# A nanobody against ribosomal protein uL24

The surface we are looking at is a stretch of beta strand and its neighbouring loops, where valines and isoleucines lie among polar and charged side chains. It belongs to our target, large ribosomal subunit protein uL24.

Here is the target: MITPKTNTKANKSTKRQKMHVKKGDTVQVISGRDKGKVGEVLRTLPALSKVVVKGVNIKTKHVKPQQEGESGQITTFEAPVIT

And here is the starting nanobody: QVQLQESGGGLVQAGGSLRLSCAASGTLISNYNMGWYRQAPGKEREFVATINRGGRPNYADSVKGRFTISRDNAKNTVYLQMNSLKPEDTAVYYCAVIFSYSSSHYIHRLYWGQGTQVTVSS

Predicted starting complex, target first:
């Protein structure tokens, strides 16, 4: 199950990387700011060799107010991380 | 197909000890880093301890000095000795195979067993 041998000359390749994880897998972060965190893979970005993991690499964004003068909202989301 | 079977959980009073076992089949644990993780009700699953193929352990800060992970590759089994148990150690404890790939520098994929309940009463 580990690694099937692939052909070398698939040169019209889609530039996709072989991913060792898929949506639904559980992973642990082993380096960086989120080292030690455990979370589920929410989606993969194979062209970038990145994944989105629940609870990992949380960022904030400012949601624009509708008019009325205002108050925007701040929300959080998981940004992609390199594998 | 890999199967992990945890055992040794139960009810214990605070200050007590338990030893968890994880018997593996369908693979040789000598090929892998192994770990214990736990999940308390309403919380995310968290790292407890890992042990690499060479037997070097690593522990979460909350359990250092109280828990000891070990492996017996000949029996294809991983253990967690838990001493000085506290009510906050109450959780389902999961054994895991840790898949590390040379191209993967920031995450490892985990494969879990079924879990064994540990309940520590005050």
């Amino acid at each position: 199950m580990i690694t099937p041998k692939t052909n070398t000359k698939a040169n019209k390749s889609t530039k996709r990387q072989k991913m060792h994880v898929k949506k639904g897998d559980t992973v642990q972060v082993i380096s960086g700011r989120d080292k030690g965190k455990v979370g589920e893979v929410l989606r993969t970005l194979p062209a970038l060799s990145k994944v989105v993991v629940k609870g990992v690499n949380i960022k904030t964004k400012h949601v624009k107010p509708q008019q009325e003068g205002e108050s925007g909202q701040i929300t959080t989301f998981e940004a992609p991380v390199i594998t | 197909q890999v199967q992990l079977q945890e055992s040794g959980g139960g009810l214990v009073q605070a200050g007590g000890s338990l030893r968890l076992s994880c018997a593996a089949s369908g693979t040789l644990i000598s090929n892998y880093n192994m770990g214990w993780y736990r999940q308390a009700p309403g919380k995310e699953r968290e790292f407890v301890a890992t042990i690499n193929r060479g037997g070097r352990p690593n522990y979460a800060d909350s359990v250092k000095g109280r828990f000891t992970i070990s492996r017996d590759n000949a029996k294809n089994t991983v253990y967690l000795q838990m001493n000085s148990l506290k009510p906050e150690d109450t959780a389902v404890y999961y054994c895991a195979v840790i898949f590390s790939y040379s191209s993967s520098h920031y995450i490892h994929r985990l494969y879990w067993g079924q879990g064994t309940q540990v309940t520590v009463s005050s």

Structures and outcomes alike are computed rather than measured, so each change in binding reflects how a prediction model judges that variant's interface. Numbering is sequential along each chain, with no antibody scheme.

The binder's CDR3 loop pairs, backbone to backbone, with target Thr26, Gln28 and Ile30, while its framework residues Tyr37 and Trp112 rest on target Val38. Each variant is made from the best design so far, which we call the parent. Mutated residues are always the binder's, and the partners they touch are the target's.

Variant 1. We begin with His105Arg + Tyr106Phe + Leu110Ile. His105 makes backbone hydrogen bonds to Ser31 and Thr83, Tyr106 lies against Ser31, Ile82 and Thr83, and Leu110 covers Thr26, Val27 and Gln28. Predicted binding is weaker. Phenylalanine keeps the tyrosine's contacts, so the cost may come from Arg105 losing Ser31 or Ile110 no longer packing against Thr26.

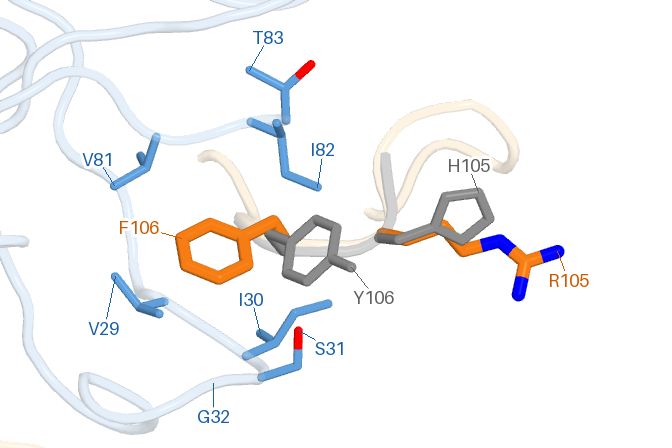
Tyr106Phe and His105Arg near target Ser31, Ile82 and Thr83, with old side chains gray, new ones orange and target residues blue. Only one of the repeated predictions is pictured each time, with dashes for its possible hydrogen bonds; some don't hold up in repeat predictions, and the text doesn't count them.

Variant 2. Tyr101Ser + His108Tyr + Arg109Phe changes the residues touching His20, Ile30, and Val21 with Asp25, respectively. Predicted binding is far weaker. The model cannot place this binder reliably, though removing a positive charge beside acidic Asp25 is a plausible cost.

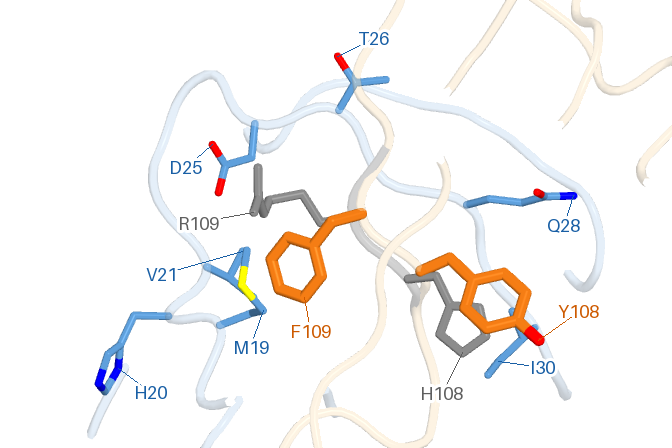
Arg109Phe and His108Tyr near target Asp25, Gln28 and Ile30.

Variant 3. Next comes Ser104Glu + Ile107Leu + His108Thr. Ser104 grazes Thr83, Ile107 sits against Val21, Val27, Val29 and Thr83, and His108 leans on Ile30. This variant is predicted to bind worse. Leu107 gains a backbone bond to His20 but leaves Val21, Thr108 adds packing on Gln28, and Glu104 finds no lasting partner. Binder Ser103 and His105 lose hydrogen bonds to His20 and Thr83, suggesting an unfavorable shift of the loop.

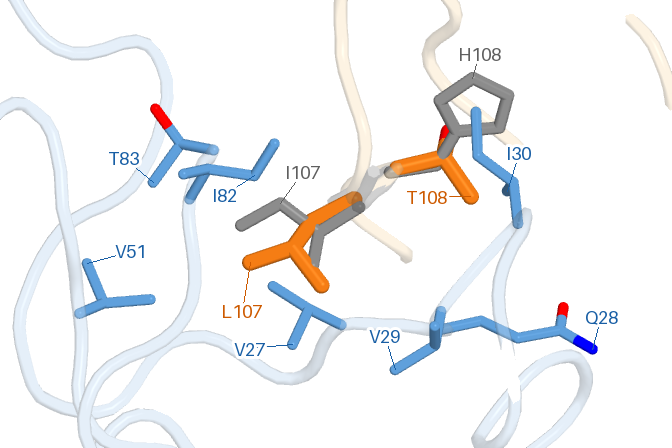
Ile107Leu and His108Thr near target Val27, Val29 and Ile30.

Variant 4. His105Asn + Ile107Gly + Leu110Gly alters a backbone partner of Thr83 and both aliphatic side chains that touch Val27. Predicted binding is much weaker, and no dependable arrangement emerges. Glycines probably remove hydrophobic packing and loosen the segment that pairs with the strand.

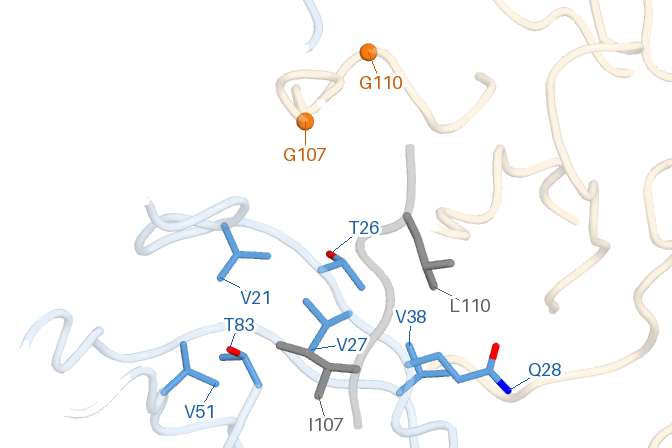
Ile107Gly and Leu110Gly laid onto the parent's pose, near target Val21, Thr26 and Val27.

Variant 5. In Tyr101Trp + Tyr106Leu + Arg109Ser, the outgoing tyrosines touch His20 and the area around Ile82, and the arginine touches Val21 and Asp25. The result is predicted to bind far worse. Its position is uncertain, but we have again removed the charge beside Asp25.

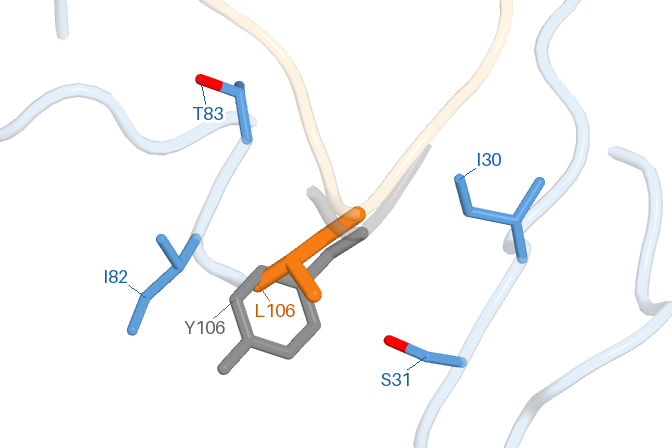
Tyr106Leu near target Ser31, Ile82 and Thr83.

Variant 6. Ile107His + His108Met + Arg109Leu replaces consecutive residues that meet the valine cluster, Ile30 and Asp25. Predicted binding is far weaker, with no settled complex. A polar ring among valines could be responsible, as could the missing charge.

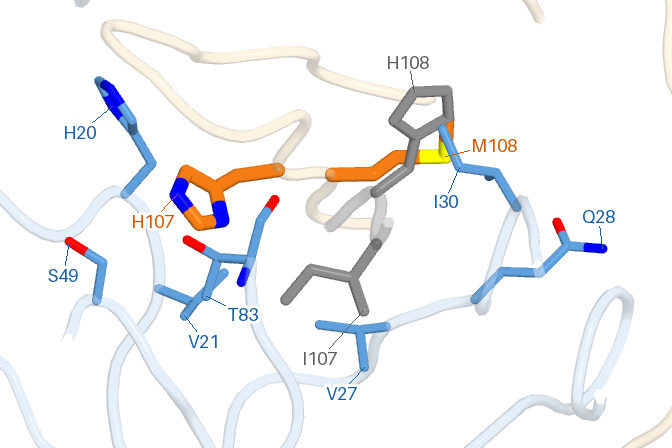
Ile107His and His108Met laid onto the parent's pose, near target Val21, Val27 and Ile30.

Variant 7. Now take Ile107Asn + His108Phe + Leu110Met, where the old residues line the target from Thr26 to Ile30. It is predicted to bind much worse. We have no trustworthy contacts to read, but an amide would be expected to suit the valines poorly.

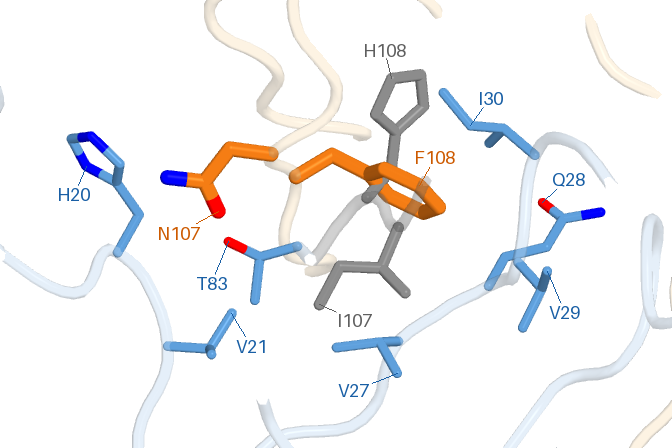
Ile107Asn and His108Phe laid onto the parent's pose, near target Val27, Val29 and Ile30.

Variant 8. Ser104Gly + Tyr106Ser + His108Ile changes a light contact with Thr83, the ring against Ser31, Ile82 and Thr83, and the histidine on Ile30. Predicted binding is weaker. Ser106 hydrogen-bonds to Ser31 and Ile108 adds packing on Gln28. These gains may not repay the loss of the ring's packing and of binder Ser103's bond to His20.

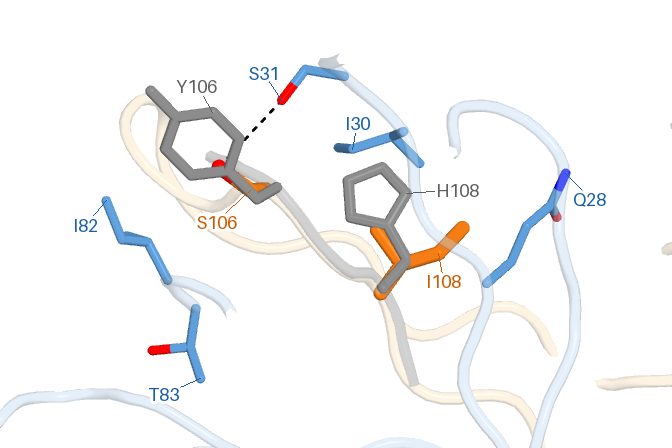
Tyr106Ser and His108Ile near target Gln28, Ile30 and Ser31.

Variant 9. With Ser102Tyr + Tyr106Ser + Arg109Ile, we change a serine with no regular partner, the ring on Ile82 and the arginine by Asp25. Predicted binding is far weaker, and the placement is unresolved. Ser106 still allowed a defined complex in variant 8, so suspicion falls on the other mutations.

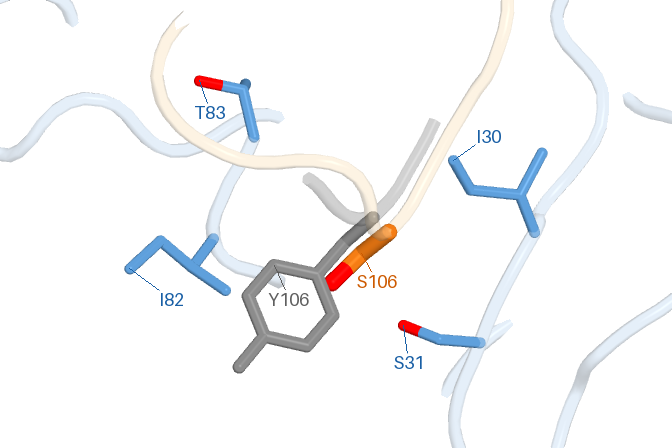
Tyr106Ser laid onto the parent's pose, near target Ser31, Ile82 and Thr83.

Variant 10. Ser104Thr + Tyr106Asp + Arg109Leu replaces neighbours of Thr83 and, once more, the arginine on Val21 and Asp25. This one is predicted to bind far worse. No reliable structure explains why, although it fits the pattern for uncharged residues at 109.

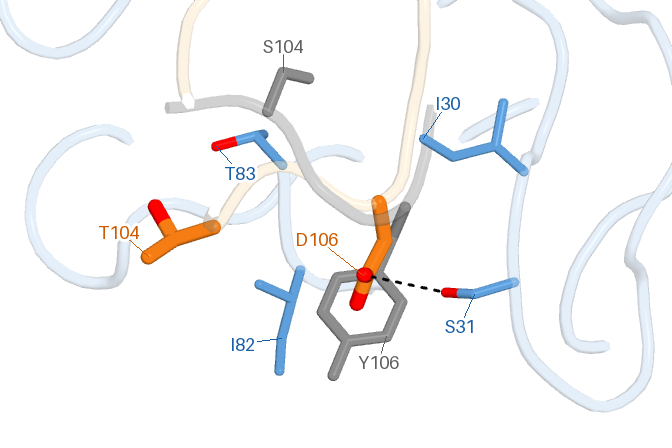
Tyr106Asp and Ser104Thr near target Ser31, Ile82 and Thr83.

Variant 11. Consider Phe99Tyr + Ile107Ala + Leu110Gln. Phe99 has no consistent contact, while Ile107 and Leu110 both meet Val27. Predicted binding is much weaker, without a clear docking position. Alanine is probably too small for the valine cluster, and glutamine may be too polar at 110.

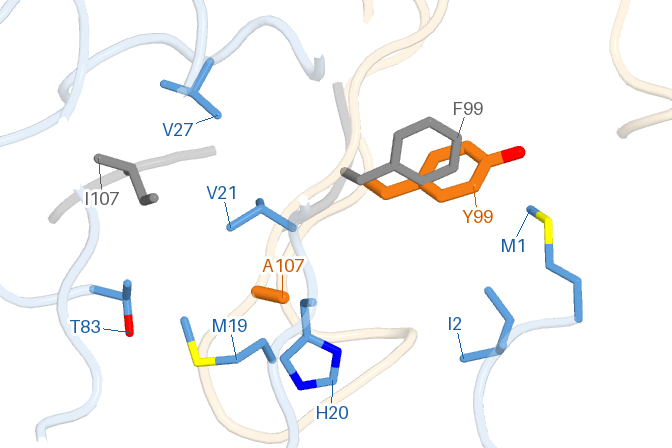
Ile107Ala and Phe99Tyr laid onto the parent's pose, near target Met19, Val21 and Val27.

Variant 12. His105Ile + Tyr106Gln + His108Ile changes residues gathered around Ile30, Ser31 and Thr83. Predicted binding is weaker. The isoleucines add packing on Ile82 and Gln28, and Gln106 reaches Val81 and the backbone of Ile82. It gives up the tyrosine's packing and backbone bond to Thr83, however, which may outweigh those gains.

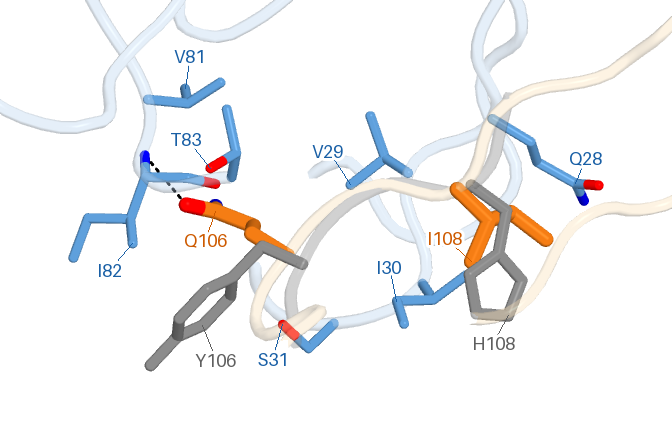
Tyr106Gln and His108Ile near target Ile30, Val81 and Ile82.

Variant 13. In Ser103Asp + Tyr106Lys + Ile107Leu, the old serine hydrogen-bonds to His20, the tyrosine covers Ser31, Ile82 and Thr83, and the isoleucine meets the valines. Predicted binding is stronger, and this becomes the parent. Asp103 packs against Met19 and His20 and bonds to the His20 backbone, while binder Tyr101 gains Val21, Val27 and a hydrogen bond to Asp25. Lys106 and Leu107 touch less than their predecessors, so the benefit plausibly comes from the loop reseating around His20, though no mutation is isolated.

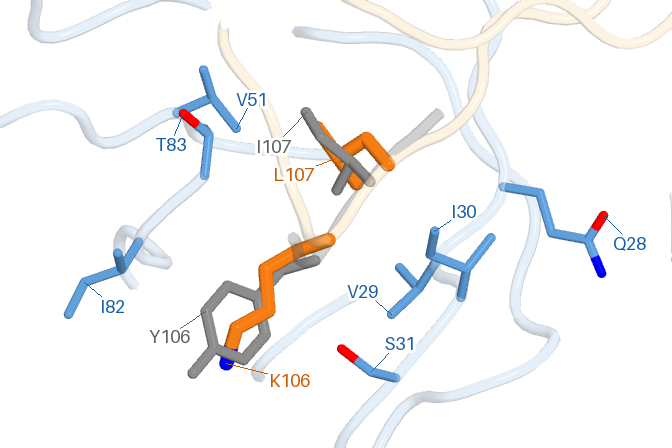
Tyr106Lys and Ile107Leu near target Val29, Ile30 and Thr83.

Variant 14. Asp103Glu + His108Arg + Arg109Lys changes the aspartate on Met19 and His20, the histidine on Ile30, and an arginine now salt-bridged to Asp25. The variant is predicted to bind far worse. Lys109 keeps the bridge and Arg108 the strand pairing, but Glu103 only brushes Arg16 and Lys18, and binder Tyr101 loses its Asp25 bond and Val27 packing. The longer acid may not fit beside His20.

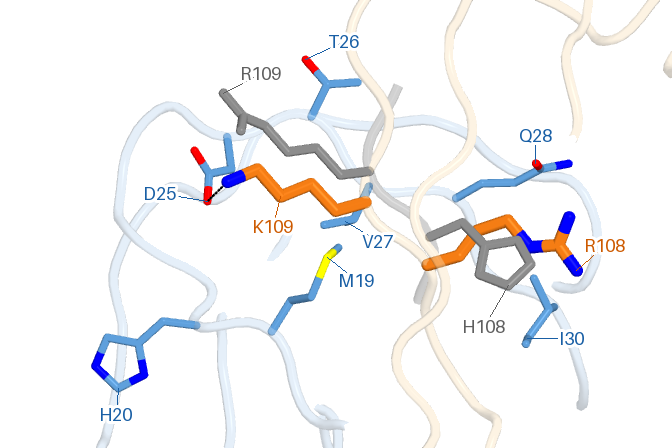
Arg109Lys and His108Arg near target Asp25, Gln28 and Ile30.

Variant 15. Lys106Leu + His108Val + Arg109Lys replaces side chains resting on Thr83, Ile30 and Asp25, respectively. It is predicted to bind better and takes over as parent. Leu106 packs against Val29, Val81 and Thr83, Val108 against Gln28 and Ile30, and binder Leu107 now reaches Val53. Lys109 keeps the salt bridge and adds Met19, despite the like charge of target Lys22 nearby. Fuller hydrophobic packing, helped by valine's preference for strands, is a likely reason.

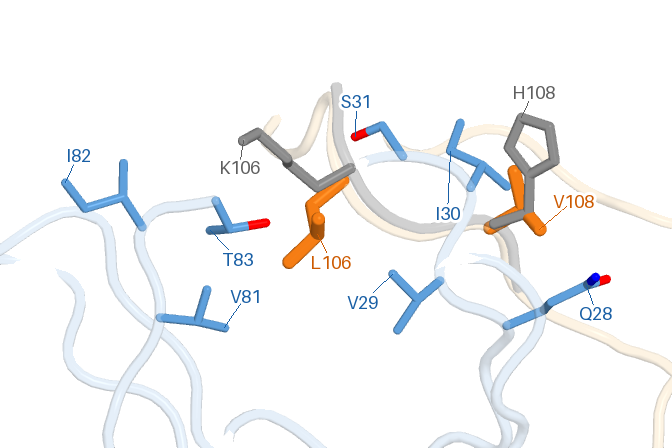
Lys106Leu and His108Val near target Val29, Ile30 and Val81.

Variant 16. In Ser102Tyr + Leu106Met + Leu110Met, the outgoing serine hydrogen-bonds to Met19 and His20, Leu106 covers Val29, Val81 and Thr83, and Leu110 touches Thr26, Val27, Gln28 and Val38. Predicted binding is weaker. Tyr102 trades side-chain hydrogen bonds for packing, Met106 keeps only its backbone bond, and Met110 leaves Gln28 and Val38. Flexible methionine seems to fill these sites less well than leucine.

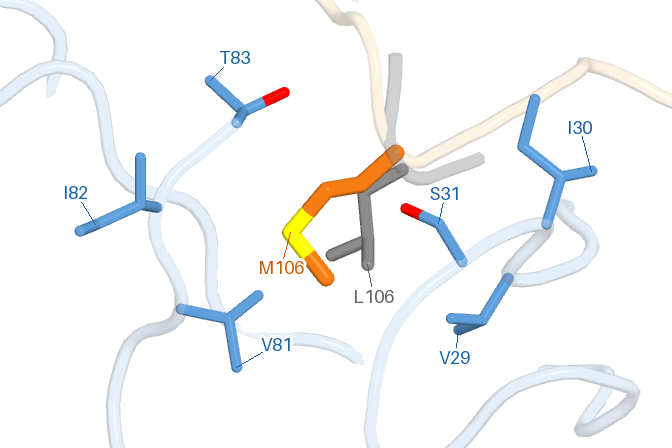
Leu106Met near target Val29, Val81 and Thr83.

Our best design is therefore variant 15, carrying Ser103Asp + Tyr106Leu + Ile107Leu + His108Val + Arg109Lys. Its interface is confidently modelled, and it is predicted to bind far better than the start.

Here is its sequence: QVQLQESGGGLVQAGGSLRLSCAASGTLISNYNMGWYRQAPGKEREFVATINRGGRPNYADSVKGRFTISRDNAKNTVYLQMNSLKPEDTAVYYCAVIFSYSDSHLLVKLYWGQGTQVTVSS

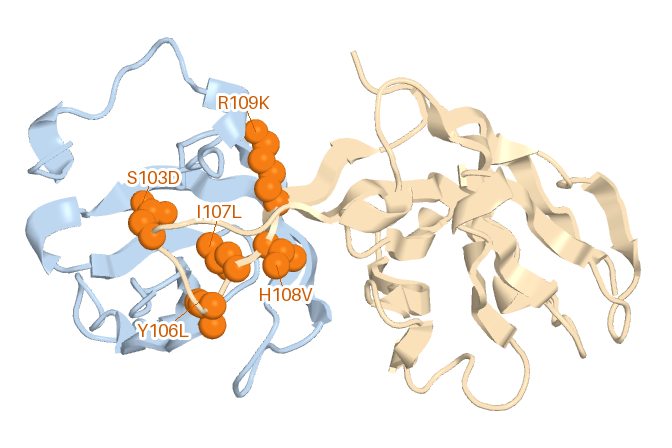
The final complex, with the target pale blue, the binder pale orange and side chains that differ from the start as orange spheres.

So what does this target want? Mutations always come in groups here, so each preference is an inference. The predictions favor a CDR3 that pairs with target Thr26, Gln28 and Ile30 and carries branched hydrophobic side chains: leucine at binder positions 106, 107 and 110, and valine at 108. They also favor a positive charge at 109 and a tyrosine at 101 for target Asp25, with short polar residues, Ser102 and Asp103, against the target's His20 loop. They disfavor tiny or polar residues at 107, an uncharged 109, replacing the leucine at 110, and probably a longer acid at 103.